A surface that mixes clustered histidines, charged loops and exposed aromatic rings poses a chemical problem: a binder must cover the nonpolar patches without burying polar groups that have no partner. Here that surface belonged to endoribonuclease YbeY from Trueperaceae, and the binder was a nanobody. All structures and binding effects described were computed rather than measured.

Target: MRVEVIDETDRFRHPEVLERALSRLGRELGAGERDVTIVLVDDETIAARNLADRDVEGPTDVLAYPLHEPDDVGLPIVPTLGDILISLDTAERQAPDHGLDTRQEVLVLAAHGLTHLLGHDHPDPESWSAFETAQARVLELTAEDDHG

Starting nanobody: EVQLQASGGGFVQPGGSLRLSCAASGYTPLISYMGWFRQAPGKEREFVSAINWSDGSTTYYADSVKGRFTISRDNSKNTVYLQMNSLRAEDTATYYCAPLPPGFNPRKPEEYYYWGQGTQVTVSS

Computed backbone of the complex, before any changes:
């Protein structure tokens, strides 16, 4: 999978770790020939998108924007899955409650966003398992890079 | 598997107060929001309130309960509360709590998949 990280906050160090881990995860999930863009933003930016696109006030941790709706038919086949927006501010606040550092939290949120883009947009037992598996796997892949 | 236990329901007169609790066990750390919903007999389940699970920084309320209900969480982060003041007959319902994973909308009932047992609130004179 081709992964591009755009850090609008200029605060995220070593985006290549996120790119490599998500690229490997995407390949394992059968999306090796697809592209995704991860955009790191602040709370103000993601709150504006949350309100505009979901009619929900306030910031959130992650938003996933598929290029096509899962039910769309007759559209051209393109490699682009869509965009994943992550609030770095929210990730910093949430990470300690999950027993993670900020980088690990961003990895987990990115994996979660990727699972959304792959068509898991309704929470049910199968989607819950897919989210948990993807999130655990991305942390394993990062640990392998650190020792490999 | 997540396990949610809603409690604190009961019988109360109009203008009275109740405090509901939702205790969570078996969670993964990836719950984004906890939501409260209610369902009266013969009606659809409706949104009541939601709170950001990790730190309580963001709260949402249905218009029908704003100013009367307050959602909160304790410092242990395992329990969410719904303080219900100035109760009215139309608040009579079974109240449910449900978890929301990241990336879903806290106001949309269809995006919560969990149908645990609720707690009955009855407001009558």
């Amino acid at each position: 999978m081709r992964v591009e990280v755009i850090d609008e906050t200029d605060r995220f160090r070593h985006p290549e770790v996120l790119e490599r881990a998500l690229s490997r995860l995407g390949r394992e999930l059968g999306a090796g020939e697809r592209d995704v863009t991860i955009v790191l933003v602040d709370d103000e930016t993601i709150a504006a998108r949350n309100l505009a696109d979901r009619d929900v006030e306030g910031p959130t941790d992650v938003l996933a924007y598929p290029l096509h709706e899962p039910d769309d038919v007759g559209l051209p086949i393109v490699p682009t899955l869509g965009d994943i927006l992550i609030s770095l501010d929210t990730a910093e606040r949430q990470a300690p409650d999950h027993g993670l550092d900020t980088r690990q939290e961003v990895l987990v949120l990115a994996a979660h966003g990727l699972t959304h883009l792959l068509g898991h947009d309704h929470p049910d037992p199968e989607s819950w398992s897919a989210f948990e598996t993807a999130q655990a796997r991305v942390l394993e892949l990062t640990a392998e890079d650190d020792h490999g | 598997e997540v396990q949610l236990q809603a409690s604190g329901g009961g019988f109360v007169q109009p203008g009275g107060s109740l405090r509901l609790s939702c205790a969570a066990s078996g969670y993964t750390p990836l719950i984004s929001y906890m939501g409260w919903f209610r369902q009266a007999p013969g009606k659809e389940r409706e949104f009541v309130s939601a709170i950001n699970w990790s730190d309580g920084s963001t709260t949402y309320y249905a218009d029908s309960v704003k100013g009367r209900f307050t959602i909160s969480r304790d410092n242990s982060k395992n329990t969410v509360y719904l303080q219900m003041n100035s109760l009215r007959a139309e608040d009579t319902a079974t109240y449910y709590c449900a978890p929301l994973p990241p990336g879903f909308n806290p106001r949309k009932p269809e995006e919560y998949y969990y149908w645990g047992q609720g707690t009955q609130v009855t407001v009558s004179s």

Residues are numbered sequentially along each chain, not by an antibody scheme.

## Design 1: P101M

The binder was altered by P101M, and its predicted grip tightened. In CDR3, Pro101 had rested against target Pro123 and Trp128. Methionine kept Trp128 and exchanged Pro123 for His112 and Phe131, suggesting that a longer nonpolar chain better filled the space among these rings. Although binder Tyr33 lost a hydrogen bond, the edit was carried forward.

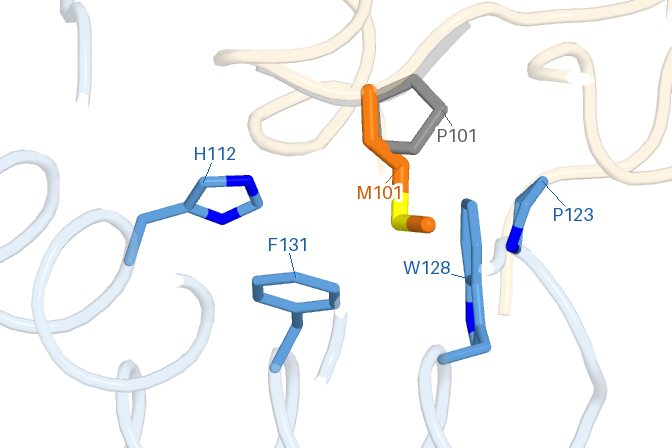
P101M is shown with the old side chain gray, the new one orange, and target His112, Pro123, Trp128 and Phe131 blue. Each close-up shows one of several predicted models, with close polar atoms joined by dashes; some don't hold up in repeat predictions, and the text doesn't count them.

## Design 2: L30I+N105D

With L30I+N105D, the modelled interaction suffered. CDR1 position 30 traded target Gln135 for His98, Val108, Leu109 and His112. In CDR3, Asn105 had hydrogen-bonded to the backbone of target Arg54, whereas aspartate made no lasting contact. Losing the amide donor may have outweighed the new packing, though the edits were not separated. Neither was kept.

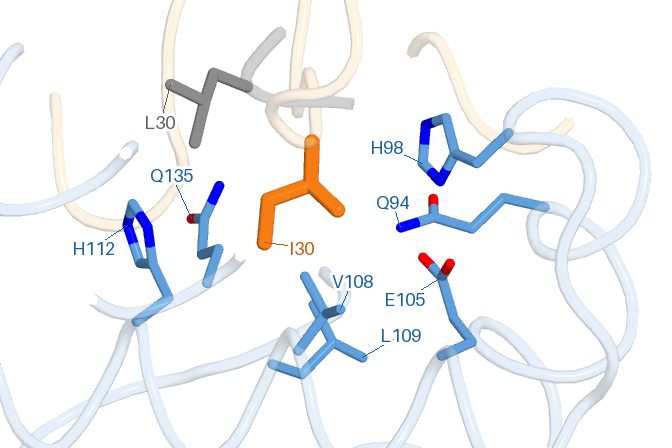
L30I is shown with target Gln94, His98, Glu105, Val108, Leu109, His112 and Gln135.

## Design 3: Y27F+E111N

Bearing Y27F+E111N, the binder was predicted to bind far less strongly. CDR1 Tyr27 had only grazed target Glu132, as CDR3 Glu111 had target Pro123, yet the variant could not be placed reliably. Such light contacts did not explain the loss, and both edits were dropped.

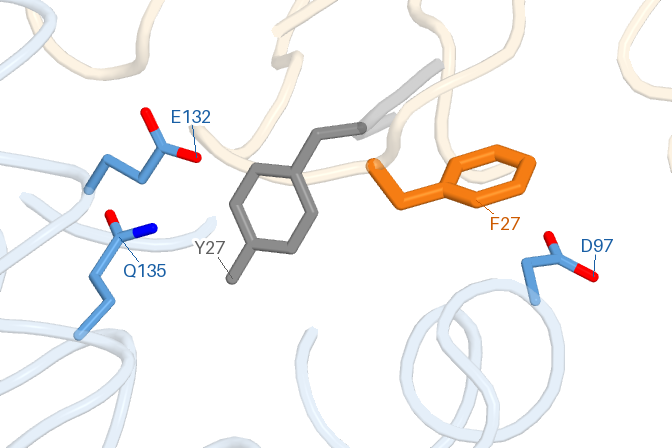
Y27F is shown with target Asp97, Glu132 and Gln135.

## Design 4: S32Y+R107K

The S32Y+R107K variant was a stronger predicted binder than the best design so far. CDR1 Ser32 had scarcely reached target Asp61, while tyrosine lay against Thr60 and hydrogen-bonded to Asn50, a plausible use of a ring with a polar tip. In CDR3, Lys107 preserved arginine's salt bridge to target Asp55 and added a hydrogen bond to that residue's backbone, giving up packing against Val56. Either edit could have supplied the gain, and both joined P101M.

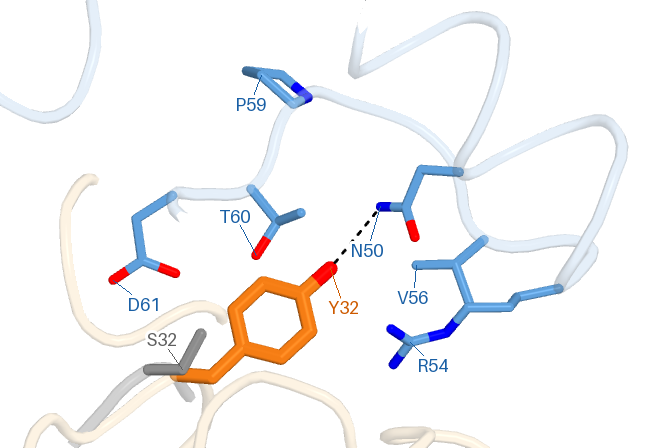
S32Y is shown with target Asn50, Arg54, Val56, Pro59, Thr60 and Asp61.

## Design 5: G103N

According to the structural model, G103N decreased binding. CDR3 Gly103 had sat lightly beside target Arg54, Val62 and His116. Asparagine formed hydrogen bonds with Arg54, Asp61 and His116, but the nanobody shifted, separating its Pro29, Leu30 and Tyr32 from target Trp128, Leu109 and Asn50, respectively. The local gains apparently cost too much elsewhere, so glycine stayed.

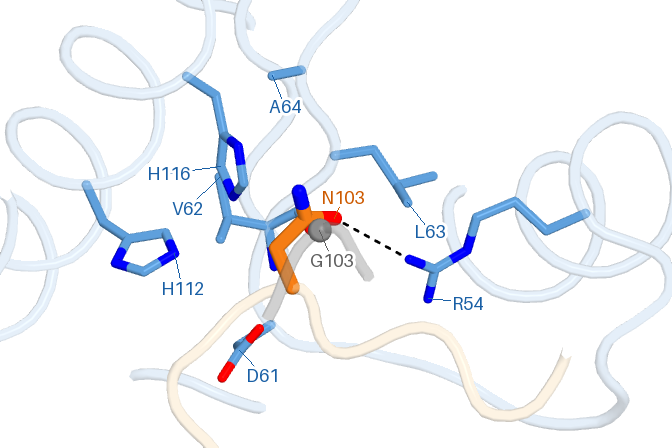
G103N is shown with target Arg54, Asp61, Val62, Leu63, Ala64, His112 and His116.

## Design 6: F104L+E110Y

The edits F104L+E110Y loosened the computed grip. CDR3 Phe104 had nestled among target His116, Asp121, His122, Pro123 and Phe131, but leucine retained only the backbone hydrogen bond to Arg54. Position 110, formerly just touching target Pro123, gained a backbone hydrogen bond to His122 as the binder shifted. Loss of the broad aromatic face was a plausible cause, and the pair was discarded.

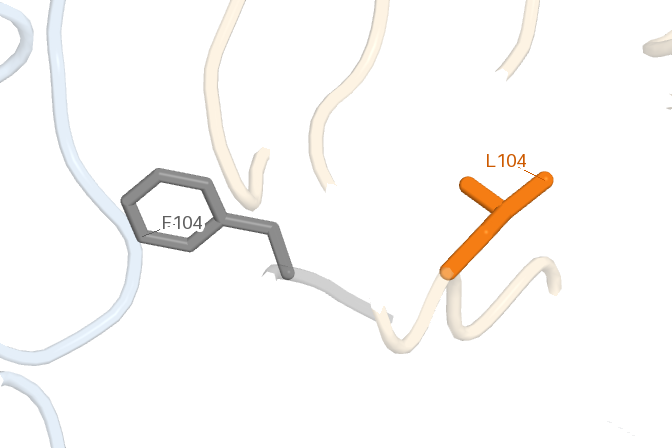
F104L is shown with the old binder laid onto the new pose and no target residue near enough to draw.

## Design 7: G103W

The predicted interaction between the target and the G103W variant suffered. Tryptophan pressed against target Val62, Leu63, Ala64 and His116, making more contact than glycine had. As with asparagine, however, the binder moved and lost the same CDR1 contacts. Similar results from such different side chains suggested that the original arrangement left little room here, and Gly103 was retained.

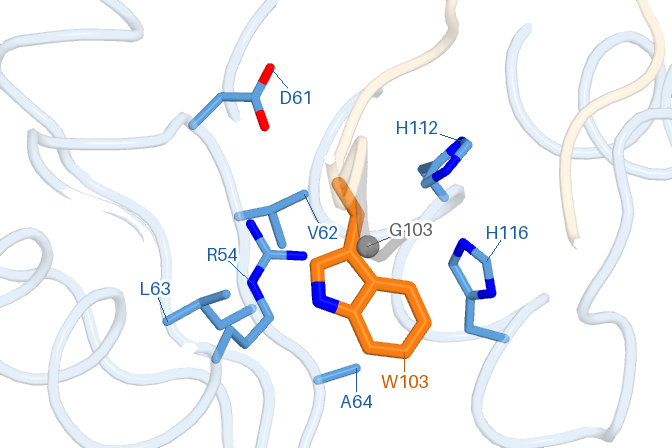
G103W is shown with target Arg54, Asp61, Val62, Leu63, Ala64, His112 and His116.

## Design 8: P102F+Y113V

Carrying P102F+Y113V, the binder was expected to bind far less strongly. In CDR3, Pro102 had fitted against target Asp61, Val62 and His112, its backbone hydrogen-bonding to His112 and His116. Binder Tyr113 had covered target Pro123, Asp124, Pro125 and Trp128. No dependable binding arrangement emerged, perhaps because one edit removed backbone rigidity and the other a wide packing surface. Both were rejected.

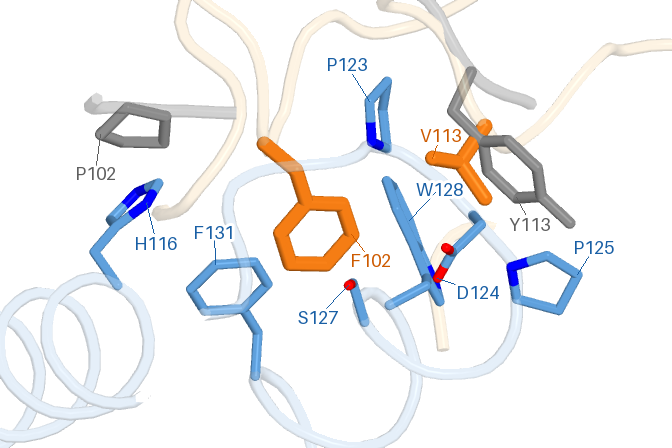
P102F+Y113V is laid onto the earlier design's pose beside target His116, Pro123, Asp124, Pro125, Trp128 and Phe131.

## Design 9: P29D+Y32F

The P29D+Y32F variant was a far weaker predicted binder than the best design so far. Binder Pro29 had leaned on target Trp128, whereas aspartate only skimmed His98 and Gln135. Binder Phe32 met target Thr60, Asp61 and Gln94 but had no hydroxyl to offer Asn50. The nanobody shifted, and its Lys107 salt bridge broke. The added charge or the missing hydroxyl could have been responsible, and neither edit was kept.

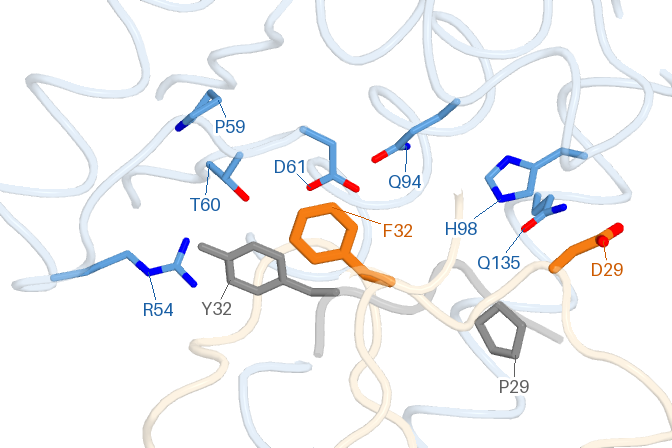
P29D+Y32F is shown with target Arg54, Pro59, Thr60, Asp61, Gln94, His98 and Gln135.

## Design 10: S54M+M101L

In the structural model, S54M+M101L increased binding. CDR2 Ser54 had brushed target Gln94, and methionine extended that faint contact to Pro59, Thr60 and Thr90. Binder Leu101 met the same target rings as Met101: His112, Trp128 and Phe131. Leucine may have filled that space with less flexibility to lose, but the contacts did not settle which edit helped. Both were carried forward.

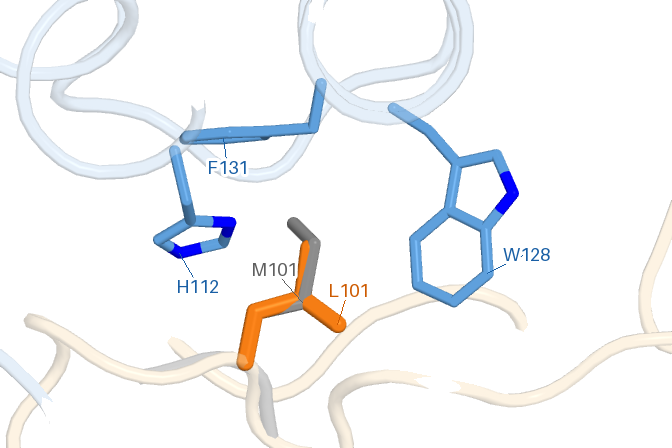
M101L is shown with target His112, Trp128 and Phe131.

## Design 11: P102K

The binder was altered by P102K, and its predicted grip loosened greatly. Proline's contacts with target Asp61, His112 and His116 vanished, lysine found no stable partner, and the nanobody sat differently altogether. A compact ring that restrains the backbone seemed to suit these histidines better than a flexible, charged chain. Pro102 stayed.

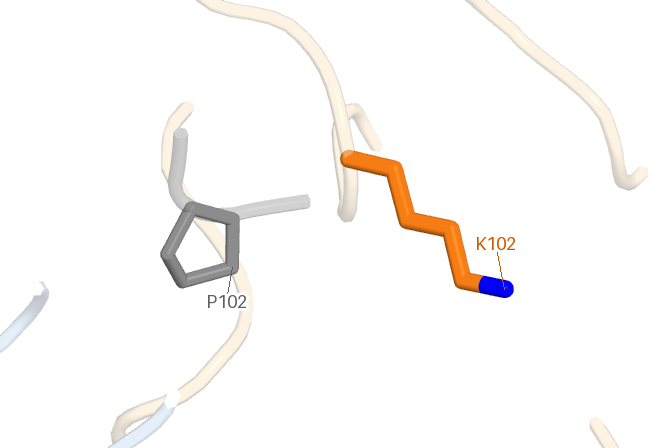
P102K is shown with the old binder laid onto the new pose and no target residue within drawing distance.

## Design 12: P29F+M54S

The modelled interaction suffered badly with P29F+M54S. In the best design so far, Pro29 lay against target His98 and hydrogen-bonded to it through the backbone. Phenylalanine instead met target Trp128 and Glu132, and the restored Ser54 met target Gln94 and Asp97. Binder Val2 and Pro99 lost their hold on Trp128, possibly displaced by the new ring, and Tyr32 lost its bond to target Asn50. The pair was dropped.

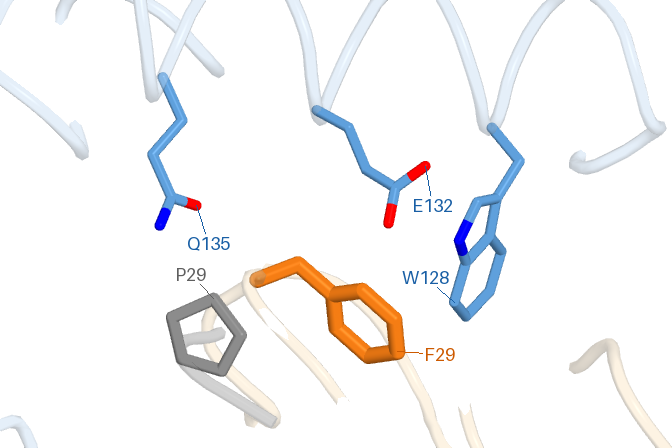
P29F is shown with target Trp128, Glu132 and Gln135, the old binder laid onto the new pose.

## Design 13: F104V+N105R

Bearing F104V+N105R, the binder was predicted to bind much less strongly. Its position on the target became uncertain, leaving no new contacts to interpret. Valine was probably too small to replace Phe104 against target His116, Asp121, His122 and Phe131, and arginine perhaps too long to reproduce Asn105's bond to the backbone of target Arg54. Neither was adopted.

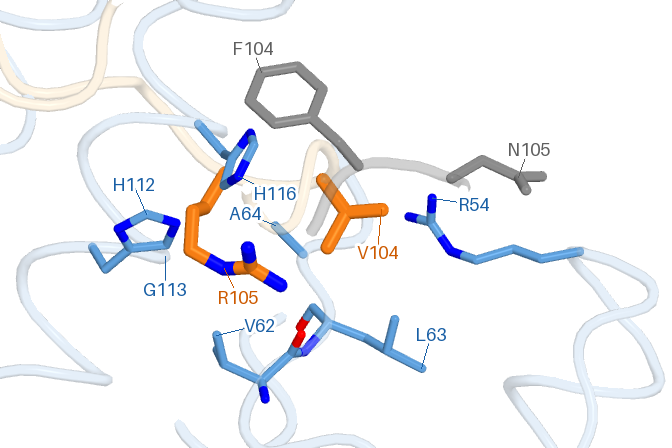
F104V+N105R is laid onto the earlier design's pose beside target Arg54, Val62, Leu63, Ala64, His112 and His116.

## Design 14: E111G+Y113R

The E111G+Y113R variant was computed to be far weaker than the best design so far, and it yielded no trustworthy placement. Binder Glu111 had only skirted target Pro123, while Tyr113 had spanned target Pro123 through Pro125 and Trp128. Losing that ring seemed the likelier cause, although glycine could also have slackened the loop. Both edits were set aside.

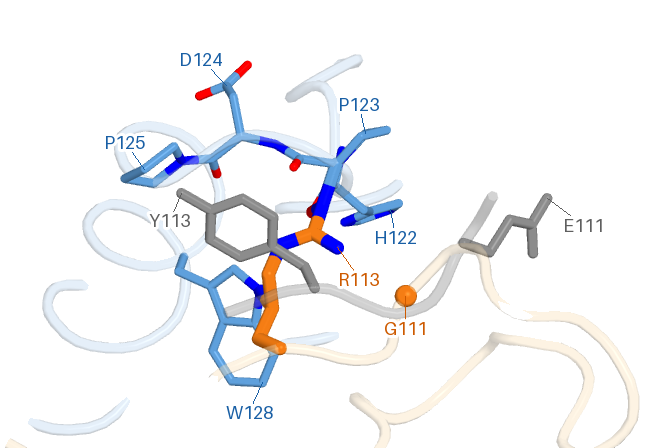
E111G+Y113R is shown with target His122, Pro123, Asp124, Pro125 and Trp128.

## Design 15: P99I+Y113D

According to the model, P99I+Y113D sharply decreased binding. CDR3 Pro99 and Tyr113 had both bordered target Trp128, and without them no convincing complex formed. Aspartate removed an aromatic surface and may have been repelled by target Asp124, while isoleucine may have reshaped the loop. Neither was kept.

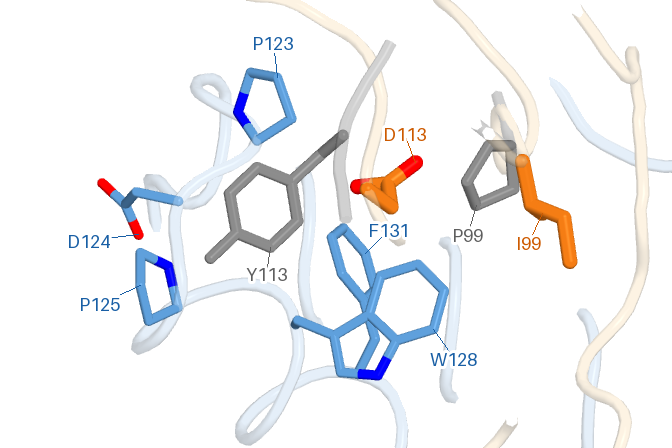
P99I+Y113D is laid onto the earlier design's pose beside target Pro123, Asp124, Pro125, Trp128 and Phe131.

## What the predictions favored

Design 10 was the best overall, differing from the start by S32Y+S54M+P101L+R107K. It was predicted to bind far better than the starting nanobody, with moderate confidence in its modelled interface.

Final nanobody: EVQLQASGGGFVQPGGSLRLSCAASGYTPLIYYMGWFRQAPGKEREFVSAINWMDGSTTYYADSVKGRFTISRDNSKNTVYLQMNSLRAEDTATYYCAPLLPGFNPKKPEEYYYWGQGTQVTVSS

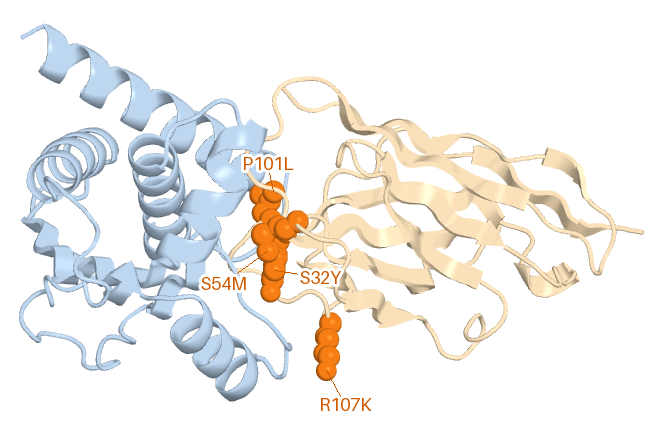
The final complex is shown with the target pale blue, the binder pale orange, and side chains that differ from the start as orange spheres.

The predictions favored an interface carried mainly by CDR3. They preferred leucine or methionine at binder position 101, among target His112, Trp128 and Phe131, followed by a rigid Pro102 and a minimal Gly103. Evidence from paired edits, and so less certain, supported aromatic rings at 104 and 113, Pro29 in CDR1, and polar partners for the target's Asn50, Arg54 backbone and Asp55, supplied by binder Tyr32, Asn105 and Lys107.

They argued against adding a side chain at 103, putting lysine at 102, or replacing the rings at 104 and 113 with smaller or charged groups. Extra local contacts were not favored when they shifted the binder away from those it already had.